# Fitting an antibody to a charged patch on lactoylglutathione lyase

A surface rich in lysine, glutamate and small polar side chains is already well served by water. An antibody that covers it must make up for the hydrogen bonds it displaces while finding the scattered nonpolar groups among the charges. That was the problem at this site on lactoylglutathione lyase from the Asgard group of archaea.

Target sequence: MHHIGIAVKDIKKSIKHHEKVLGYKLSSEIVFDSIQKCNVAMLHHPDDNKVGIELVEPVGEDAPVVNHLKKNIHLYQLAYEVENIEEVLSKARQNGSIIISKPEPSVLFNQKKIAFIFTPDRYIIEFVEK

Starting antibody Fv: VH: QVQLQESGPGLVKPSETLSLTCTVSGFSITFKFMHWVRQAPGKGLEWLGVITYIGDTKYNTPFTSRLTISVDTSKNQFSLKLSSVTAADTAVYYCARLNPPTDVHWGQGTLVTVSS VL: EIVLTQSPDFQSVTPKEKVTITCRASQSILRLLHWYQQKPDQSPKLLIKHASTLESGIPSRFSGSGSGTDFTLTINSLEAEDAATYYCQQSLSRLRTFGQGTKLEIK

The predicted pose of the binder on its target:
């Protein structure tokens, strides 16, 4: 598992809360994802640095994550690191997942390709290609 | 107008501590990662370390025993201390923001000479 | 530890020539390789980010390519103002590493 995505209304406030209460540390600057219209940032905990938390804050009402916030769904996604993103997407499609997005470079993850699926259990998985 | 300005003594005696401060204007260092880089006369760029706005640091391996980077977000400043200096520490010292996804900014650099 | 090795260390060049500078990483750094130009008594200036993306305001005669361990900076039709030292820099983690530099002089 690469990270857990959390939809938030105020990313700066959420960063400080995770730092003060849970001992997380910011592991990226806040960056704007213009495709998804969101501010995003990564946090990692010093005692368990393998799985990060990605905070996702919508910018404007057109951002896809707004629908999650309207429904009070904040545990937004699980993300996994994969060797070959095209193969994983093909397998996901063949096994009942809906491909939400094609592979695109991620500003937050150092231009590694990412893609999103909607599983048959009705939640979002992100893939991050190695 | 983004500006990073290094300040501190230009001359330091051997075995003493080199101390510099970077004053940042044009953006807040809160939620930012800030770097120190140096360049000896006629030599290449040497990365020294990075600090987050909450004081979390990472140093280049040769400097881990001598280098301290600190931050004061209320003054929008961060600082470098390098202990036990020798002539090999004579360099131009730069503060910088090195985040290509958003911004890259360098200070003007300040020459620090280590001489008796 | 990621070591960046540039080639050549020094090159004397004639205006309007095509110039190629290479940077080799000791391990894969994906496309997280950036190129800087530094003129005498000046701070470094970002030219190219993420191996091939030209920074705003940089002339189109500059280009970059590569991924993994092998990267190239190309100057098509060199101009006199391009006399400078060029550095590659990696950003795979918060630790930054620079190449040793390539000095270009006009001859």
């Amino acid at each position: 598992m690469h990270h857990i995505g959390i939809a938030v209304k105020d990313i700066k406030k959420s960063i400080k809360h995770h730092e003060k209460v849970l001992g997380y540390k910011l592991s990226s600057e806040i960056v704007f994802d213009s495709i998804q219209k969101c501010n995003v940032a990564m946090l990692h905990h010093p005692d368990d640095n393998k799985v990060g938390i990605e905070l996702v804050e919508p910018v404007g009402e057109d951002a896809p994550v707004v629908n999650h916030l309207k429904k009070n769904i904040h545990l937004y996604q699980l993300a996994y690191e994969v060797e070959n993103i095209e193969e994983v997407l093909s397998k996901a499609r063949q096994n009942g997942s809906i491909i939400i997005s094609k592979p695109e470079p991620s500003v937050l993850f150092n231009q590694k390709k990412i893609a999103f699926i909607f599983t048959p259990d009705r939640y979002i998985i992100e893939f991050v290609e190695k | 107008q983004v500006q990073l300005q290094e300040s501190g003594p230009g001359l330091v005696k051997p075995s003493e501590t080199l101390s510099l401060t970077c004053t940042v204007s044009g953006f807040s260092i809160t939620f930012k990662f800030m770097h120190w880089v140096r360049q000896a006369p006629g030599k290449g760029l040497e990365w020294l370390g990075v600090i987050t706005y909450i004081g979390d640091t990472k140093y280049n391996t040769p400097f881990t025993s001598r280098l301290t980077i600190s931050v004061d977000t209320s003054k929008n400043q961060f600082s470098l201390k390098l202990s036990s200096v020798t002539a090999a520490d004579t360099a131009v010292y730069y503060c910088a923001r090195l985040n290509p996804p958003t911004d890259v900014h360098w200070g003007q650099g300040t020459l620090v000479t280590v001489s008796s | 530890e990621i070591v960046l090795t540039q080639s050549p260390d020094f090159q004397s060049v004639t205006p309007k020539e095509k110039v190629t500078i290479t940077c080799r990483a000791s391990q894969s750094i994906l496309r997280l390789l950036h190129w800087y130009q530094q003129k005498p008594d000046q701070s470094p200036k970002l030219l190219i980010k993420h191996a091939s993306t030209l920074e705003s305001g940089i002339p189109s005669r500059f280009s970059g390519s590569g991924s993994g361990t092998d990267f190239t900076l190309t100057i098509n039709s060199l101009e006199a103002e391009d006399a400078a030292t060029y550095y590659c820099q990696q950003s795979l983690s918060r630790l930054r590493t620079f190449g040793q530099g390539t000095k270009l002089e006009i001859k």

Antibody residues are labelled HC (heavy chain) or LC (light chain), and unlabelled residues belong to the target. Numbering runs sequentially along each chain rather than following an antibody scheme. Every structure and effect came from a computational prediction of the interface, and nothing was measured in a laboratory. Each trial was compared with the running best, initially the starting design.

## Trial 1: LC L92Y

LC Leu92, in CDR-L3, only grazed the target's Asn110. Its replacement with tyrosine was predicted to weaken binding. The variant could not be placed reliably on the target, so its contacts offered no explanation.

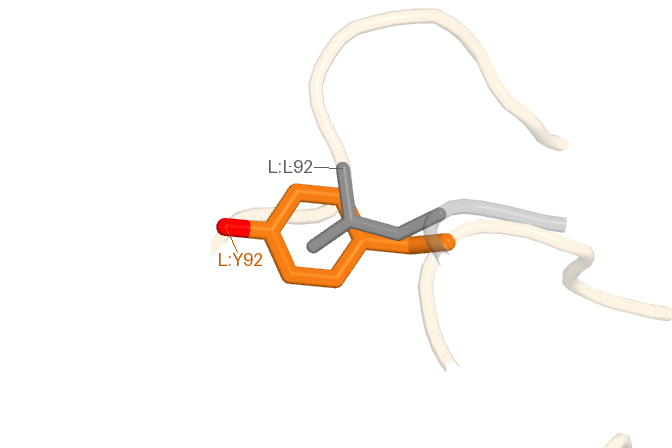
LC L92Y, with the old side chain gray and the new one orange; target residues, blue in close-ups, are too distant to be drawn here. Only one of the repeated predictions is pictured each time, with dashes for its possible hydrogen bonds; the text follows the consensus of the predictions, so the two can differ.

## Trial 2: HC Y53W, LC R31H and LC H50R

HC Tyr53, in CDR-H2, hydrogen-bonded to Glu19 on a target helix. LC His50, in CDR-L2, rested against Gln111, while LC Arg31, in CDR-L1, had no consistent partner. With all three replaced, predicted affinity was lower. No dependable complex emerged. Losing the tyrosine hydroxyl may have mattered, but the replacements were not tested separately.

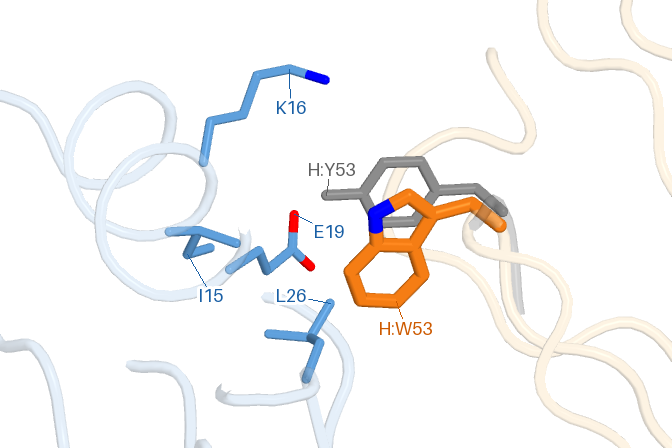
HC Y53W, overlaid on the earlier pose, with target Ile15, Lys16, Glu19 and Leu26.

## Trial 3: HC F33T

HC Phe33, in CDR-H1, lay along the target loop from Leu26 to Glu29, and its backbone hydrogen-bonded to Glu29. Threonine here was computed to be unfavorable. The new geometry was uncertain, but a short, branched side chain probably could not cover the stretch of loop that the ring had.

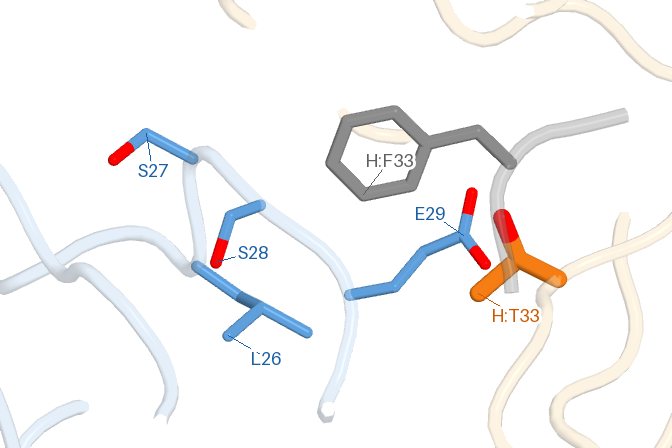
HC F33T beside target Leu26, Ser27, Ser28 and Glu29.

## Trial 4: HC F31N, HC R97N and HC T102V

HC Phe31, in CDR-H1, nestled among Lys12, Ile15, Lys16, Leu26 and Ile30. In CDR-H3, HC Arg97 formed a salt bridge with Glu29, and HC Thr102 touched Val31. Predicted binding was weaker after these replacements, leaving the starting design as the running best. The new contacts were unresolved. Giving up a hydrophobic ring or a complementary charge could each have contributed.

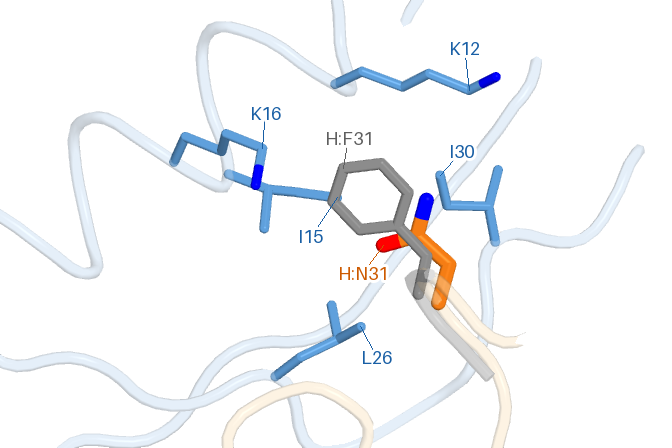
HC F31N, overlaid on the earlier pose, with target Lys12, Ile15, Lys16, Leu26 and Ile30.

## Trial 5: LC L32N

LC Leu32, in CDR-L1, leaned against Asn110 in a target loop. With asparagine in its place, predicted affinity was much higher, and this variant became the running best.

LC Asn32 hydrogen-bonded to the backbone of Asn110 and touched both Asn110 and Gln111. Elsewhere, HC Ile54 gained contact with Lys25. Leucine and asparagine have similar shapes, but only asparagine's side chain can satisfy a polar backbone group that it shields from water. That difference likely explained the gain.

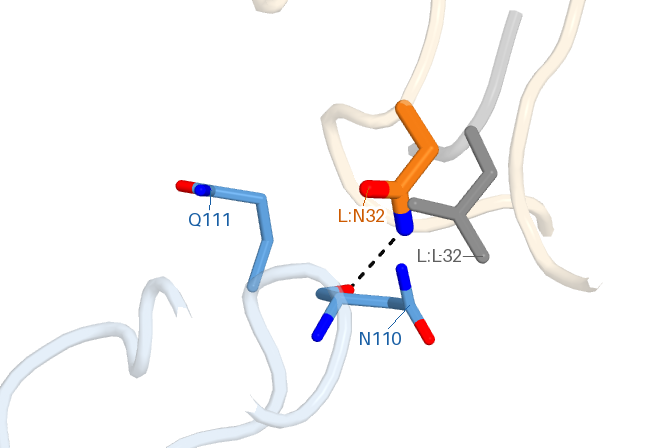
LC L32N beside target Asn110 and Gln111.

## Trial 6: HC F31Q, LC L30T and LC R31Y

HC Phe31 still occupied its patch around Ile15, Leu26 and Ile30. In CDR-L1, LC Leu30 contacted Gln111 and Lys112, and LC Arg31 brushed Gln111. The combination was computed to be strongly unfavorable and gave no trustworthy placement. Polar glutamine probably suited the hydrophobic patch poorly, although the LC replacements may have shared the blame.

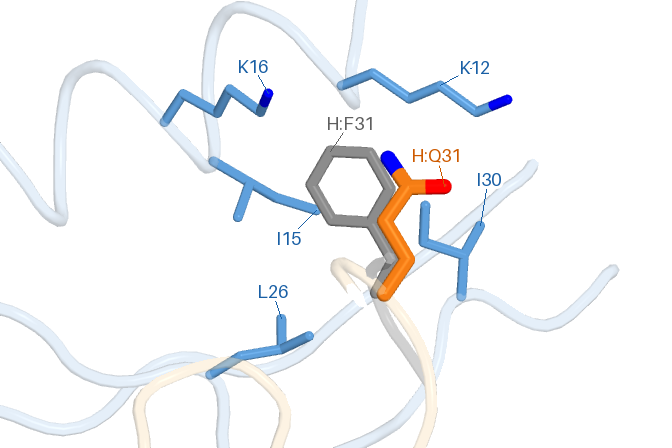
HC F31Q, overlaid on the earlier pose, with target Lys12, Ile15, Lys16, Leu26 and Ile30.

## Trial 7: HC Y53N, HC R97Q and HC N99Y

HC Tyr53 lay against Glu19 and hydrogen-bonded to it. HC Arg97 and HC Asn99 converged on Glu29 from CDR-H3, through a salt bridge and a hydrogen bond respectively. Replacing all three was predicted to weaken binding greatly. The complex was poorly defined, but a plausible cause was that two target carboxylates lost their established partners at once.

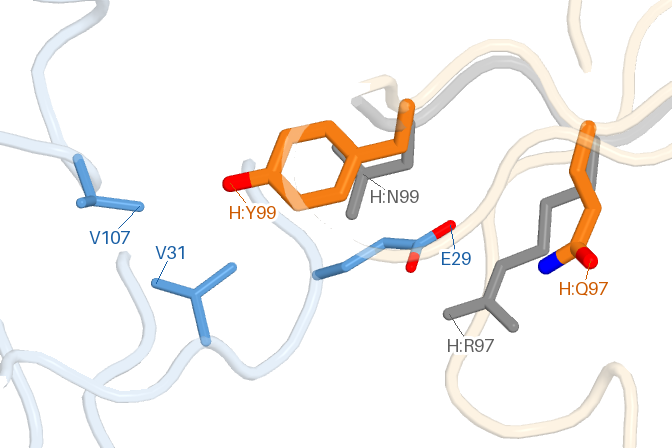
HC N99Y and HC R97Q, overlaid on the earlier pose, with target Glu29, Val31 and Val107.

## Trial 8: HC Y53W, HC R97G and HC T102S

Before replacement, HC Tyr53 engaged Glu19, HC Arg97 paired with Glu29, and HC Thr102 met Val31. Predicted affinity was far lower for the variant, whose contacts could not be assigned. Glycine removed the positive charge and may also have loosened the base of CDR-H3, though its share of the loss was unknown.

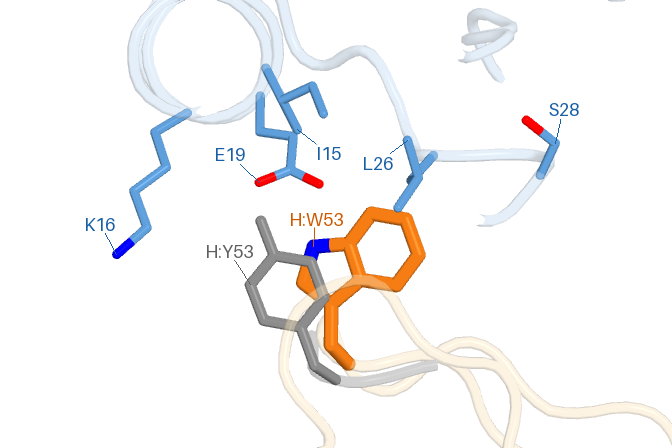
HC Y53W, overlaid on the earlier pose, with target Ile15, Lys16, Glu19, Leu26 and Ser28.

## Trial 9: LC L92Y

The replacement from trial 1 returned, now alongside LC Asn32. LC Leu92 again made only glancing contact with Asn110. Predicted binding was essentially unchanged, so the running best kept leucine.

LC Tyr92 hydrogen-bonded to Asn110 through its own backbone, an interaction that needs no aromatic ring. The contrast with trial 1 suggested that the effect of tyrosine depended on the residue at LC position 32.

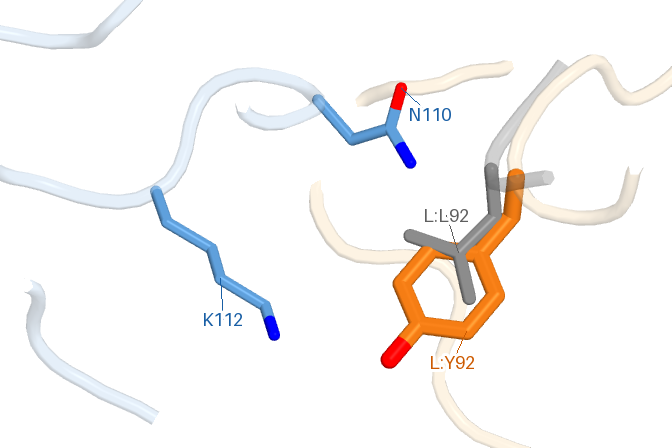
LC L92Y beside target Asn110 and Lys112.

## Trial 10: HC F31W, HC Y53H and HC R97Q

HC Phe31 sat between the target helix and the loop carrying Leu26 and Ile30, while HC Tyr53 and HC Arg97 held Glu19 and Glu29. Together, the replacements made predicted binding much weaker. No clear arrangement was obtained. Both aromatic positions stayed aromatic, but tryptophan may have been too bulky, histidine too short, or neutral glutamine a poor substitute for arginine.

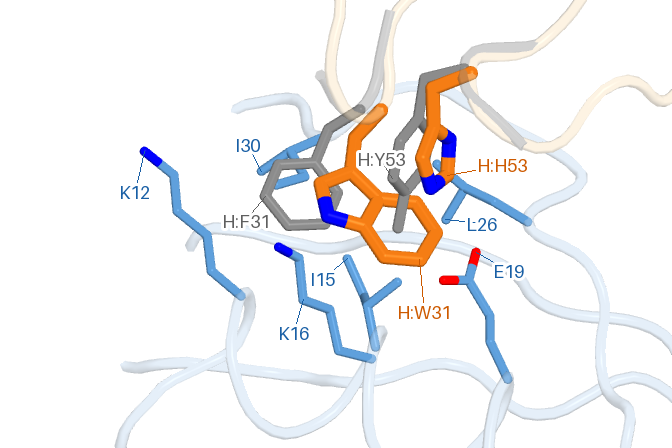
HC F31W and HC Y53H, overlaid on the earlier pose, with target Lys12, Ile15, Lys16, Glu19, Leu26 and Ile30.

## Trial 11: HC K32Q

HC Lys32, in CDR-H1, lay against Glu29 without a modelled salt bridge. Glutamine at this position was computed to be highly unfavorable, and the antibody's placement became uncertain. The modest original contact did not explain so large an effect. One possibility was that lysine's charge helped stabilize the carboxylate, since electrostatic attraction extends beyond hydrogen-bonding distance.

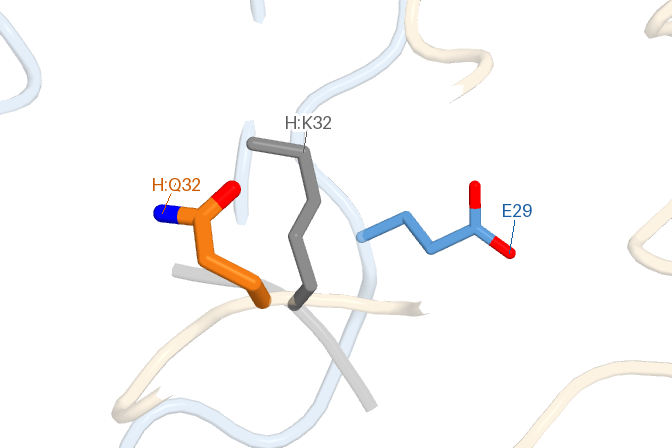
HC K32Q beside target Glu29.

## Trial 12: HC F31L, HC F33I and HC D56Y

HC Phe31 and HC Phe33 covered adjoining surfaces around Leu26, and HC Asp56, in CDR-H2, formed a salt bridge with Lys25. Predicted affinity was sharply lower with these replacements, and no reliable contacts could be read. The aliphatic side chains may have fitted less well than flat rings, but the lost charge pair was another candidate.

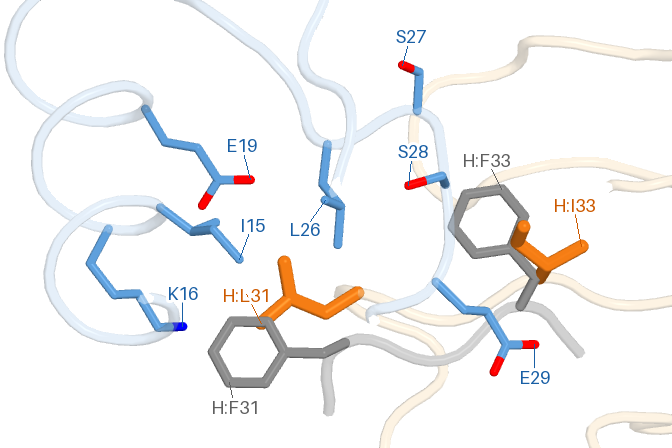
HC F31L and HC F33I with target Ile15, Lys16, Glu19 and Leu26 through Glu29.

## Trial 13: HC T30E

HC Thr30, in CDR-H1, only just reached Lys16 on the helix. Glutamate was predicted to strengthen binding, and it joined LC Asn32 in the running best.

HC Glu30 formed a salt bridge with Lys16. Its extra length and negative charge probably turned a marginal contact into a useful one while leaving the neighboring HC Phe31 in place.

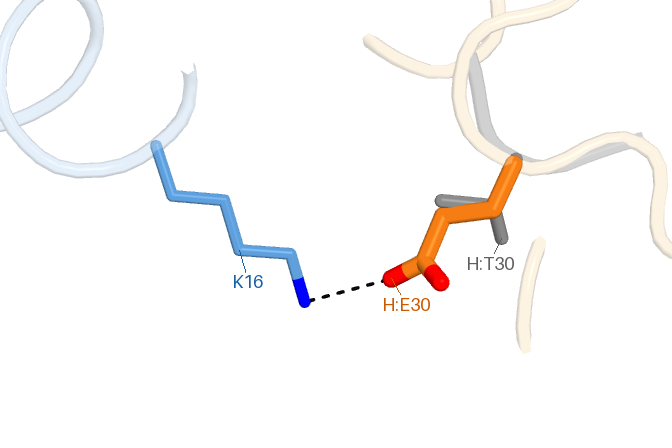
HC T30E beside target Lys16.

## Trial 14: HC N99Q

HC Asn99 touched Glu29 and hydrogen-bonded to it. Lengthening it to glutamine left predicted affinity about the same, and asparagine was retained.

HC Gln99 still touched Glu29 but lacked the hydrogen bond, and HC Pro101 lost a contact with Val107. The bond may have been dispensable because Glu29 had other partners.

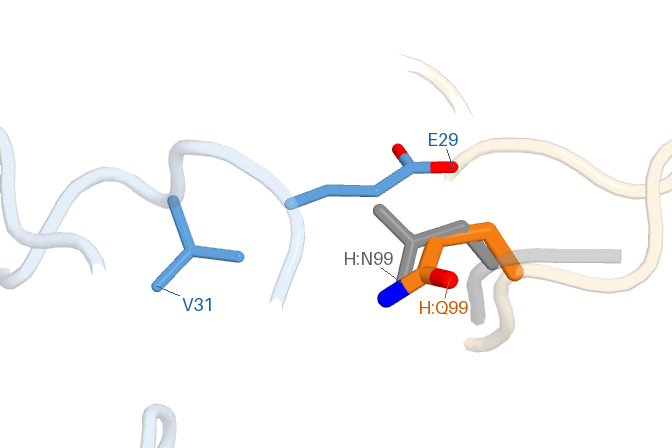
HC N99Q beside target Glu29 and Val31.

## Trial 15: HC D103P, LC L30V and LC L92Y

HC Asp103, in CDR-H3, had no persistent target contact. LC Leu30 touched Lys112, and the backbone of LC Leu92 by now hydrogen-bonded to Asn110. The combination was computed to be favorable, and all three replacements entered the running best.

LC Val30 contacted Gln111 instead of Lys112, while LC Tyr92 kept the backbone bond and also settled against Asn110. HC Pro103 made no lasting contact itself, but HC Pro101 now reached Val31, and HC Thr102 touched and hydrogen-bonded to Glu29. Proline may have reshaped CDR-H3, or removing a negative charge may have eased the approach to Glu29. No replacement could be credited individually.

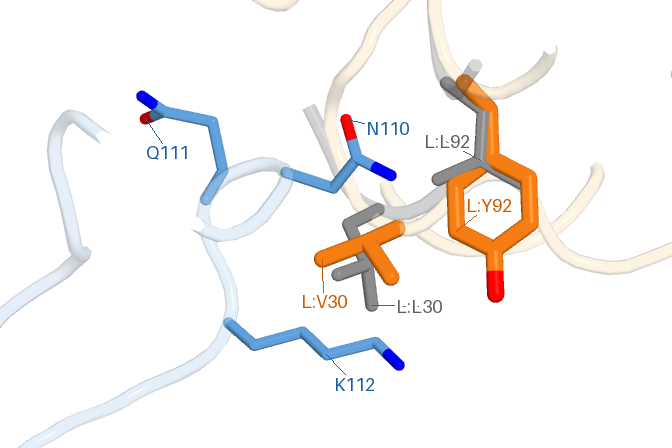
LC L30V and LC L92Y with target Asn110, Gln111 and Lys112.

## The overall best: HC T30E, HC D103P, LC L30V, LC L32N and LC L92Y

The variant from trial 15 ranked highest, with much stronger predicted binding than the starting design and a confidently modelled interface.

Its sequence: VH: QVQLQESGPGLVKPSETLSLTCTVSGFSIEFKFMHWVRQAPGKGLEWLGVITYIGDTKYNTPFTSRLTISVDTSKNQFSLKLSSVTAADTAVYYCARLNPPTPVHWGQGTLVTVSS VL: EIVLTQSPDFQSVTPKEKVTITCRASQSIVRNLHWYQQKPDQSPKLLIKHASTLESGIPSRFSGSGSGTDFTLTINSLEAEDAATYYCQQSYSRLRTFGQGTKLEIK

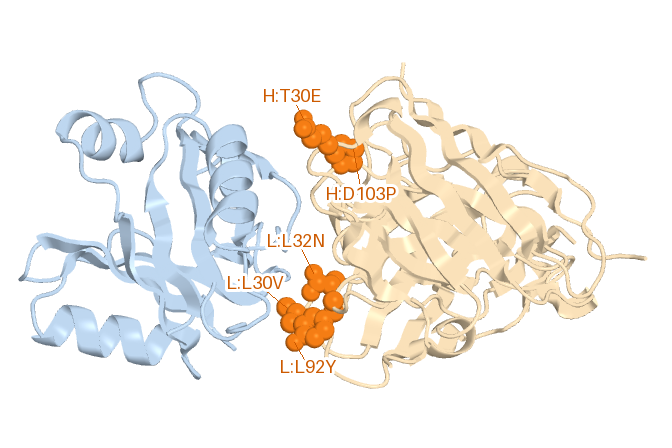
The whole final complex, with the target pale blue, the antibody pale orange and side chains that differ from the start as orange spheres.

## What this target wants from a binder

The predictions favored an aromatic center surrounded by matched charges. HC Phe31 covered the patch around Ile15, Leu26 and Ile30, and HC Phe33 lined the adjacent loop. Positive HC Lys32 and HC Arg97 attended Glu29, negative HC Glu30 and HC Asp56 paired with Lys16 and Lys25, and HC Tyr53 offered Glu19 a hydrogen bond. Single replacements supported the choices at HC positions 30, 32 and 33, whereas the others rested on modelled contacts and combined replacements.

At the Asn110 loop, the clearest computed preference was for a small amide at LC position 32 that could bond to the target backbone. LC Val30, LC Tyr92 and HC Pro103 were favored as a set, and HC position 99 accepted either asparagine or glutamine.

The predictions argued against neutralizing HC Lys32, shrinking HC Phe33 or leaving leucine at LC position 32. They also disfavored every combination that replaced HC Phe31, HC Tyr53, HC Asp56 or HC Arg97.